# Designing a minibinder for a bacterial Peptidase M15C domain-containing protein

Target sequence: MDYFDRTILPKKSEMNPGVSSPKNTFMKEILGEPVVGGKYDPNGHGTPINNPVFKEQTATLDVGPFKATGLKVALASLIKVMTAVQHSQPELYKILRSDGMLVARFTKIRQPDGSLKIGPGISNHSWGTAIDIKLLEVTDRQGDGKVLRGLLALSPFFSQFGWYWGAEFPVEDSMHFEVSQEQLAKWNSAGLLKK

Starting binder: MNLDELFEQAGKNKDLLVYLAIALDIILEYAEKVAEGKKPESKKELLEKQKKFLKDFLKSQNVKKGSAEYKDIMKKGEKLFKALFGN

Structure prediction before any mutation:
């Protein structure tokens, strides 16, 4: 399989069964605001996290194919994802690269004219529960209705562990995987998250 | 040893990543049972579960059963998980 070939996205009705993308209000409720006062960079660049309760719950770990900085329990889940990929598709595993995990920032959504709309939403990358995956140096184009075969092949491994695939976003983001609201609710109910 | 200590040590020593992954699987499954109102495992049952999960992990990493590496990992895992889940 050539993981760098592009193919048509699955039907949105077939993506993310039983899981949803967490909303900002939910994330603030379970983890607090990563940047106190909500003063994110207006241009969508990363802002240093400064909430001490939230920051204490983050770590930098080698998750297998790369190092990542994120929420501790999300990193643990990511290790399980990457272990499953290594076992089942070792050639895919070897080409996985991070394009960022914990980055406290506004959302960036490509518009039809090619520009980026910054905010007003806060990216779930701000809580260290979202990761962008590239294949070596190859990124996936947002909003064109197609996906790299390697990202399509990767998506079931994330779904197995309660992650939501950004390919289902209104402007699809096939590089983006984030812990679902449902999985986060389970962790919160289990006392694994602090606000 | 608690979970935060294991995260700290795994960040310093990649050899501990396997134990972090197994410990978190066990903790999350235990927490899910409690959240669902089910009867969670006893400490003895958790120790047996860690052995099963660690064996499955080693098989997935092609570590031969009975090898010196296999035996060393299983022995260190038992000691670590007794400190984490045991009496």
């Amino acid at each position: 399989m050539d993981y760098f070939d592009r193919t048509i996205l699955p039907k949105k009705s077939e993506m993310n069964p039983g899981v949803s993308s967490p909303k900002n209000t939910f994330m603030k409720e379970i983890l607090g605001e990563p940047v106190v006062g909500g003063k994110y960079d207006p241009n969508g660049h990363g802002t240093p996290i400064n909430n001490p309760v939230f920051k204490e719950q983050t770590a930098t770990l080698d998750v297998g194919p790369f190092k990542a900085t994120g929420l501790k329990v999300a990193l643990a889940s990511l290790i399980k994802v990457m272990t499953a990929v290594q076992h089942s598709q070792p050639e895919l595993y070897k080409i996985l690269r991070s394009d960022g995990m914990l980055v406290a920032r506004f959302t960036k959504i490509r518009q039809p004219d090619g520009s980026l709309k910054i905010g007003p939403g806060i990216s779930n990358h701000s809580w260290g529960t979202a990761i962008d995956i590239k294949l070596l140096e190859v990124t996936d184009r947002q909003g064109d209705g197609k996906v790299l075969r390697g990202l399509l092949a990767l998506s079931p491994f994330f779904s197995q562990f309660g992650w939501y695939w950004g390919a289902e976003f209104p402007v699809e983001d096939s590089m983006h995987f984030e812990v679902s609201q449902e999985q986060l609710a389970k962790w919160n109910s289990a006392g694994l998250l602090k606000k | 040893m608690n979970l935060d200590e294991l995260f700290e040590q795994a960040g310093k020593n990649k050899d501990l990543l396997v134990y972090l992954a197994i410990a978190l699987d066990i903790i999350l499954e235990y927490a899910e049972k409690v959240a669902e109102g089910k009867k969670p495992e006893s400490k003895k049952e958790l120790l047996e579960k860690q052995k099963k999960f660690l064996k499955d992990f080693l098989k997935s990493q092609n570590v031969k059963k009975g090898s010196a590496e296999y035996k060393d990992i299983m022995k260190k895992g038992e000691k670590l998980f007794k400190a984490l889940f045991g009496n």

All structures and binding effects here are model predictions, so experiments might show something different.

## The first two helices against the target

Q: Is the D4W/A10Y/G11N/I27W mutant predicted to bind worse than the starting binder?

A: Yes, worse, with no reliable pose. Binder D4 had a salt bridge to target K72, which tryptophan cannot make. A10 and G11 only grazed target L61, and I27 grazed target L192. Lost charge or added bulk could be responsible. The start remains the parent sequence, the best design so far.

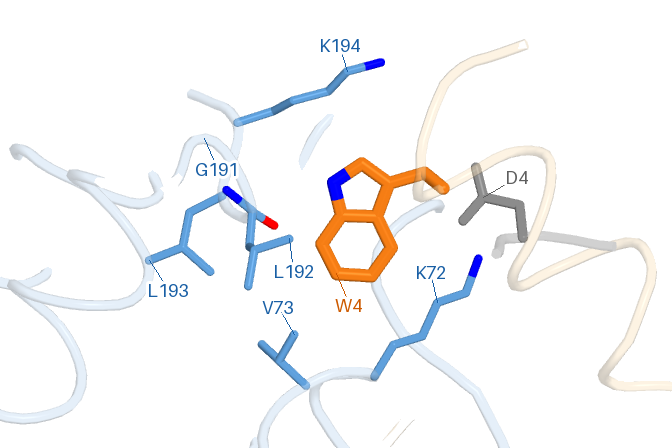
D4W near target K72, V73 and L192, with the old side chain gray, the new one orange and target residues blue. The close-ups each come from a single predicted structure, whose polar contacts are dashed; a bond that most other predictions lack is treated as absent in the text.

Q: Would you classify K14F/I27F/L28V/A31K as raising, lowering or preserving predicted affinity?

A: Raising it, greatly. Binder position 14 gives up its salt bridge to target D62, but its new ring lies against D62, V63, G64 and I79. Binder F27 rests on target L192, V28 meets K186 instead of W187, and K31 keeps contact with A190.

Elsewhere, binder L3 gains target L192, L17 moves from D62 to L61, and D4 approaches the like-charged E56. Binder L24 loses target A76, and S60 loses a hydrogen bond to H87. Burying more nonpolar surface plausibly outweighs these costs, though no single mutation can be credited. This becomes the parent sequence.

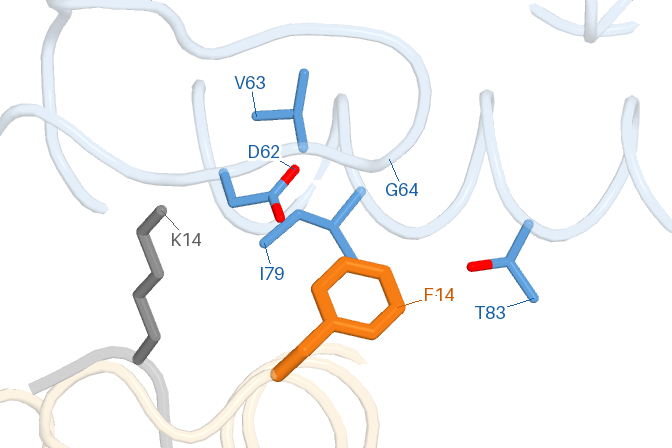
K14F beside target D62, V63, G64 and I79, with the old binder laid onto the new pose.

## Around target L192 and K80

Q: If we introduce L3N, should we expect the binder to improve?

A: No, expect a steep decline. Binder L3 sits against target V73 and L192, and with asparagine the model cannot place the binder confidently. A polar amide probably makes a poor cover for these greasy side chains. The mutation is dropped.

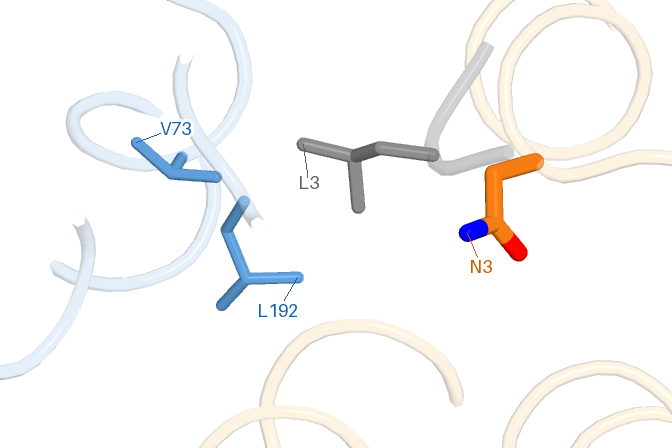
L3N beside target V73 and L192.

Q: Is it fair to say that D25N outperforms the parent sequence in predicted binding?

A: No, it falls far short, and the pose becomes uncertain. Binder D25 lies against target K80 and forms a salt bridge with it. Asparagine is similar in size but neutral, which suggests that the charge is what matters. D25 stays.

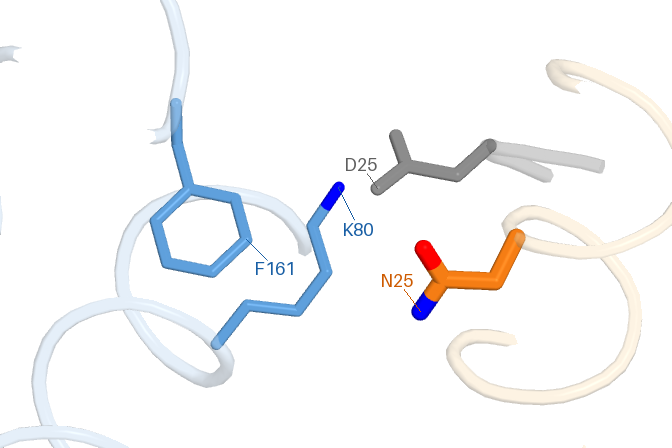
D25N near target K80 and F161, laid onto the earlier pose.

Q: Does L3F/D25N hurt predicted binding?

A: Yes, badly, again without a dependable pose. Phenylalanine keeps binder position 3 hydrophobic for target V73 and L192, but the charge facing target K80 is gone. D25N alone causes a large decline, so we learn little about L3F. Neither is kept.

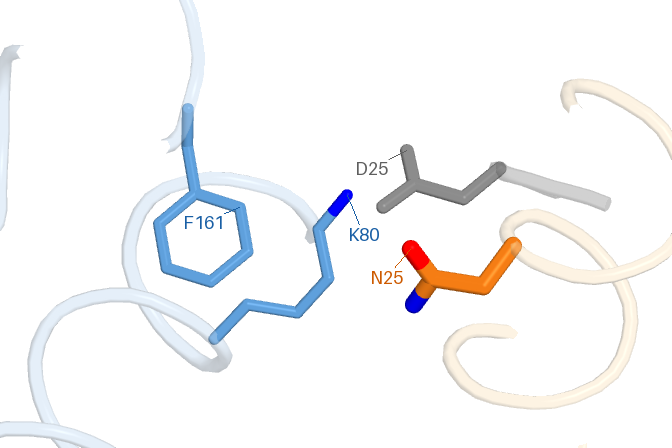
D25N from the double mutant near target K80 and F161, laid onto the earlier pose.

## Helix 2 along target I79 and K80

Q: Is the L17K mutant expected to bind worse?

A: Yes, far worse. Binder L17 rests on target L61, whereas lysine only brushes D62, G64 and I79. The binder shifts, with L3 losing target L192 and F14 losing V63. A charge seems unwelcome in this largely nonpolar patch, even with an aspartate nearby. L17 stays.

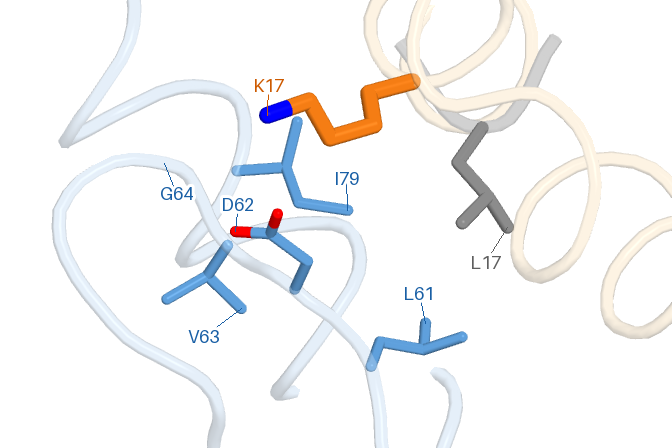
L17K among target L61, D62, G64 and I79.

Q: Does V18N count as enhancing, reducing or neutral for predicted affinity?

A: Reducing. Binder V18 leans on target I79, and asparagine trades that contact for a hydrogen bond to target T83. Water can offer such bonds too, so the new one probably does not repay the lost hydrophobic contact. V18 stays.

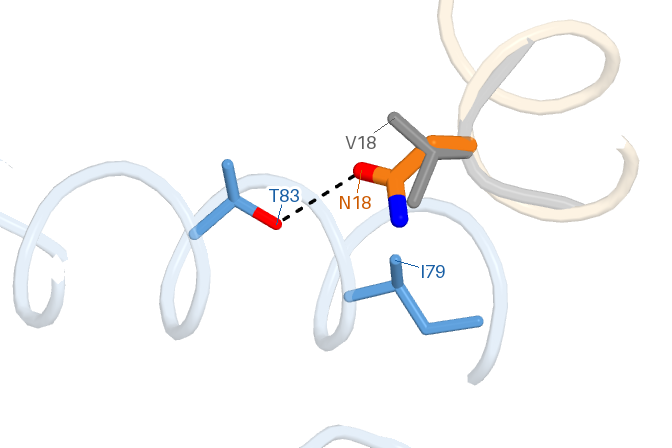
V18N beside target I79 and T83.

Q: Should we expect an improvement from I22T?

A: Yes, improvement is expected. Binder I22 presses against target K80, while the smaller threonine hardly reaches it. Reduced contact does not itself explain the gain, though a polar neighbor may suit the charged lysine better. I22T joins the parent sequence.

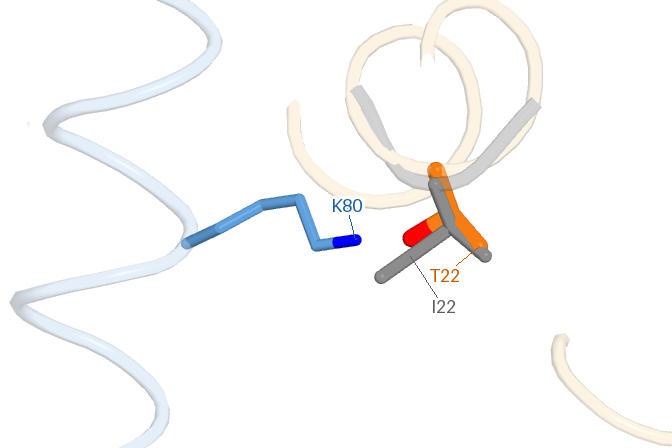
I22T beside target K80.

## Across the binding face

Q: Is L3F/L24E/D25A/E32Y predicted to outperform the parent sequence?

A: No, it underperforms by a wide margin and has no convincing pose. Binder L3 was only skimming target V73 and L192, L24 lay on L192, and E32 on K186. The mutant puts a charge where leucine met leucine and removes the salt bridge to target K80, either of which could be costly. All are discarded.

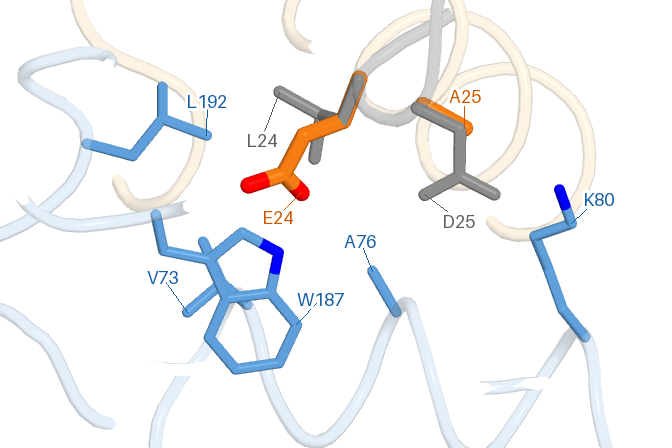
L24E/D25A near target V73, A76, K80 and L192, laid onto the earlier pose.

Q: Does K12Y/L17I harm binding in the model?

A: Yes, it does. Binder K12 hydrogen-bonds to the backbone of target T60, while tyrosine finds no lasting contact. Binder L17 now reaches both target L61 and I79, but isoleucine keeps only I79, and binder F7 loses target A76. Leucine's shape may matter, although the lost hydrogen bond could also explain the decline. Neither is kept.

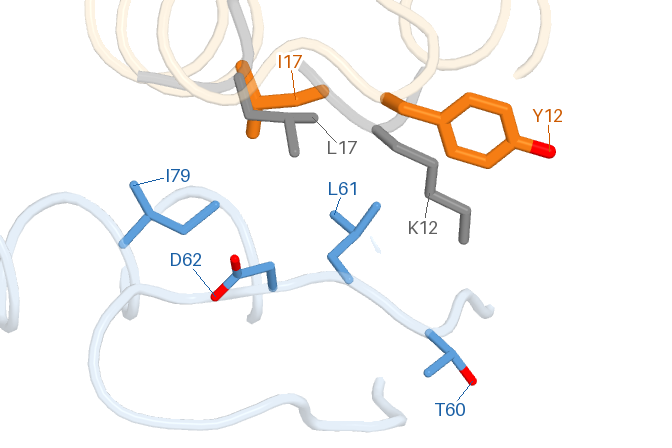
K12Y/L17I near target T60, L61, D62 and I79.

Q: Will the D4L/F14R/L17W/F27W mutant bind worse, according to the prediction?

A: Yes, much worse, despite new contacts. Binder W17 adds target K72 and A76, and W27 adds a hydrogen bond to the backbone of target A190. However, binder L4 cannot form the salt bridge to target K72, R14 loses contact with D62, and F7 comes off L61 and A76. The bulky W17 may be displacing F7. The parent sequence is unchanged.

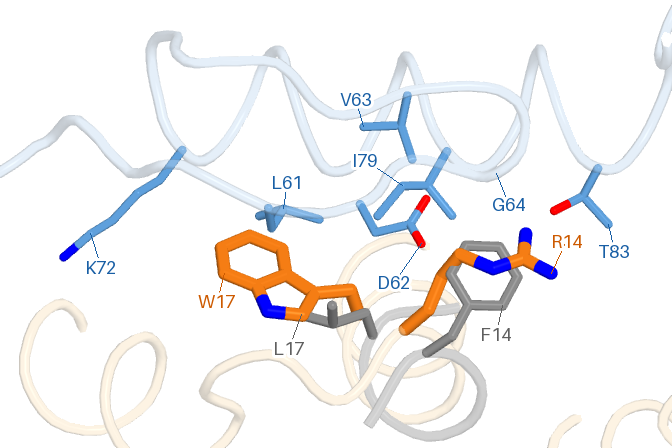
F14R/L17W near target L61, D62, V63, K72 and I79.

Q: How would you classify the predicted effect of F14K/A21V/T22A/K31G on affinity?

A: Strongly reducing, with no trustworthy pose. Binder position 14 loses the ring that covered target D62 through G64 and I79. Valine may crowd the spot where binder A21 meets target A76 and K80. Binder T22 only grazed target K80, while K31 rested on A190, and glycine there could loosen the helix. These effects cannot be separated, and none of the mutations is kept.

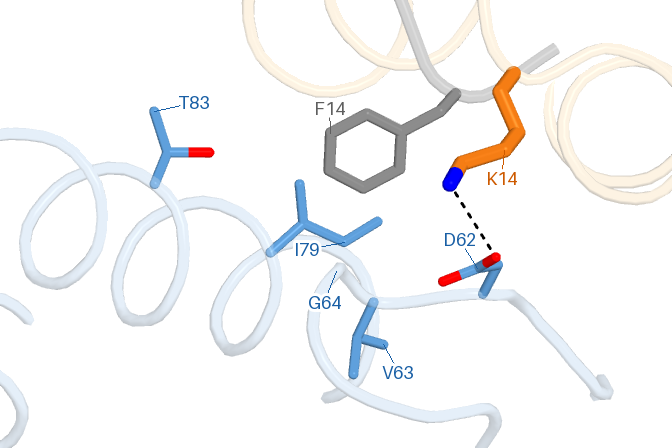
F14K beside target D62, V63, G64 and I79.

## The rim and core of the interface

Q: If we introduce G11A/F57Y, should we expect better binding?

A: Yes, a gain is predicted. Before and after, binder position 11 just brushes target L61 and position 57 just brushes target T83, so the contacts offer no explanation. Alanine favors helices more than glycine and might steady helix 1, but that is conjecture. Both enter the parent sequence.

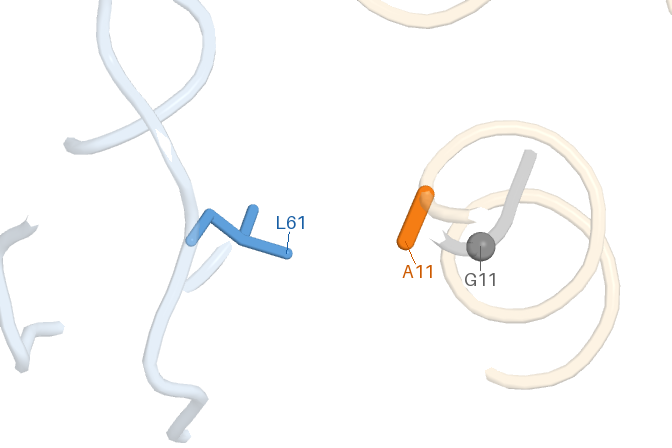
G11A beside target L61.

Q: Can we say that L24M/E32R beats the parent sequence in modelled binding?

A: No, it underperforms. Binder M24 lies on target V73 and A76 in place of L192. Binder E32 rested against target K186, whereas arginine makes no stable contact, perhaps because the two positive charges repel. Either change could be responsible, and both are dropped.

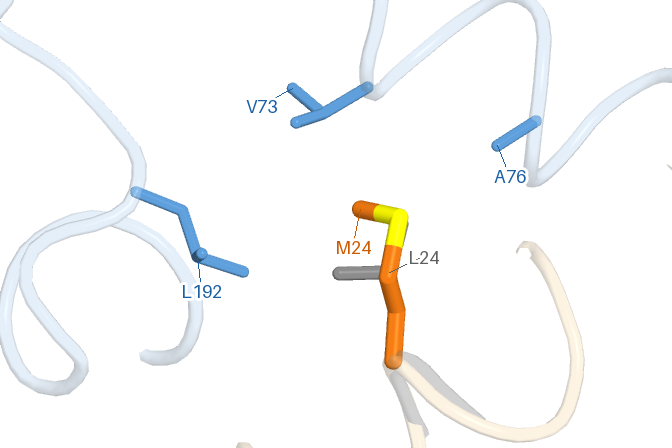
L24M among target V73, A76 and L192.

Q: Is L3F/F7T/F14M/E32K expected to hurt binding?

A: Yes, severely, and the model settles on no clear pose. Binder F7 spans target L61, K72, V73 and A76, more than threonine is likely to cover. The mutant also removes the ring at binder position 14, enlarges the residue facing target L192 and puts a positive charge by target K186. Any of these could contribute, and the parent sequence stands.

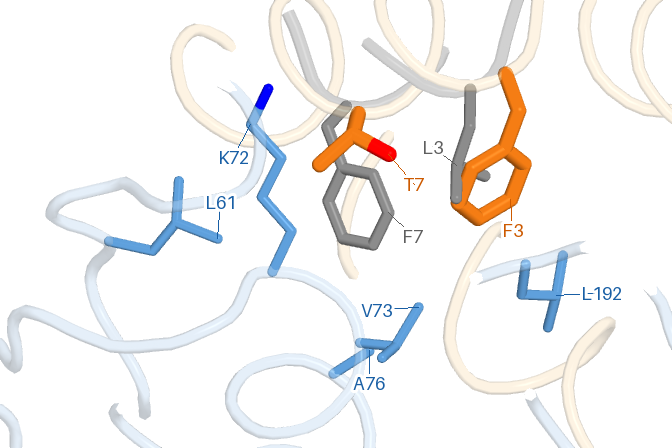
L3F/F7T near target L61, K72, V73, A76 and L192, laid onto the earlier pose.

Q: Is the A21Q/K31F mutant predicted to bind worse?

A: Yes, far worse, with the binder's placement left in doubt. Binder A21 nestles against target A76 and K80, and K31 against A190. Glutamine may not fit at position 21, as with valine earlier, but neither was tried alone. Both mutations are discarded.

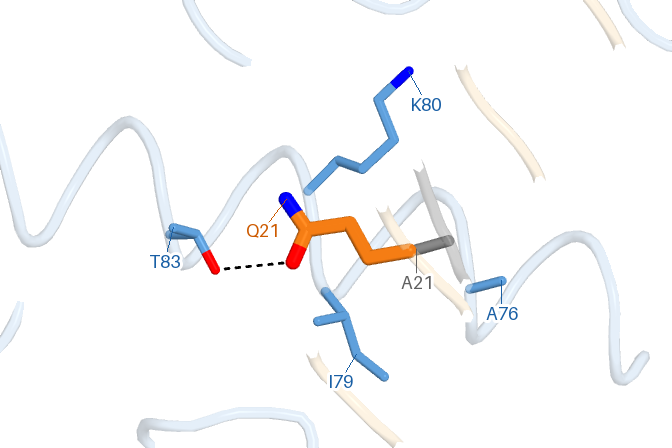
A21Q among target A76, I79, K80 and T83.

## What this target wants from a binder

The best design carries G11A/K14F/I22T/I27F/L28V/A31K/F57Y. It has a confidently modelled interface and is predicted to bind far better than the start.

Final binder: MNLDELFEQAAKNFDLLVYLATALDIFVEYKEKVAEGKKPESKKELLEKQKKFLKDYLKSQNVKKGSAEYKDIMKKGEKLFKALFGN

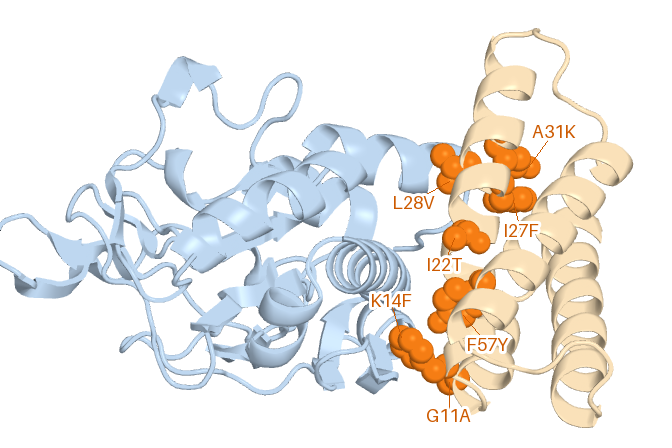
The final complex, with the target pale blue, the binder pale orange and side chains that differ from the start as orange spheres.

The predictions favor a broad hydrophobic face on helices 1 and 2. Binder F7 covers target L61, K72, V73 and A76, while F14 covers D62 through G64 and I79. Binder L17 and V18 also meet target I79, and L3, L24 and F27 gather around L192.

They favor acidic partners for the target's lysines, most clearly binder D25 for K80. Binder D4 pairs with target K72 and K194, and E32 lies against K186. Nearby, threonine does better than isoleucine at binder position 22.

The clearest things to avoid are polar or charged replacements for binder L3, L17 and V18, and loss of the charge at D25. Combined mutants suggest, less firmly, keeping rings at positions 7 and 14, a small residue at 21 and no positive charge at 32.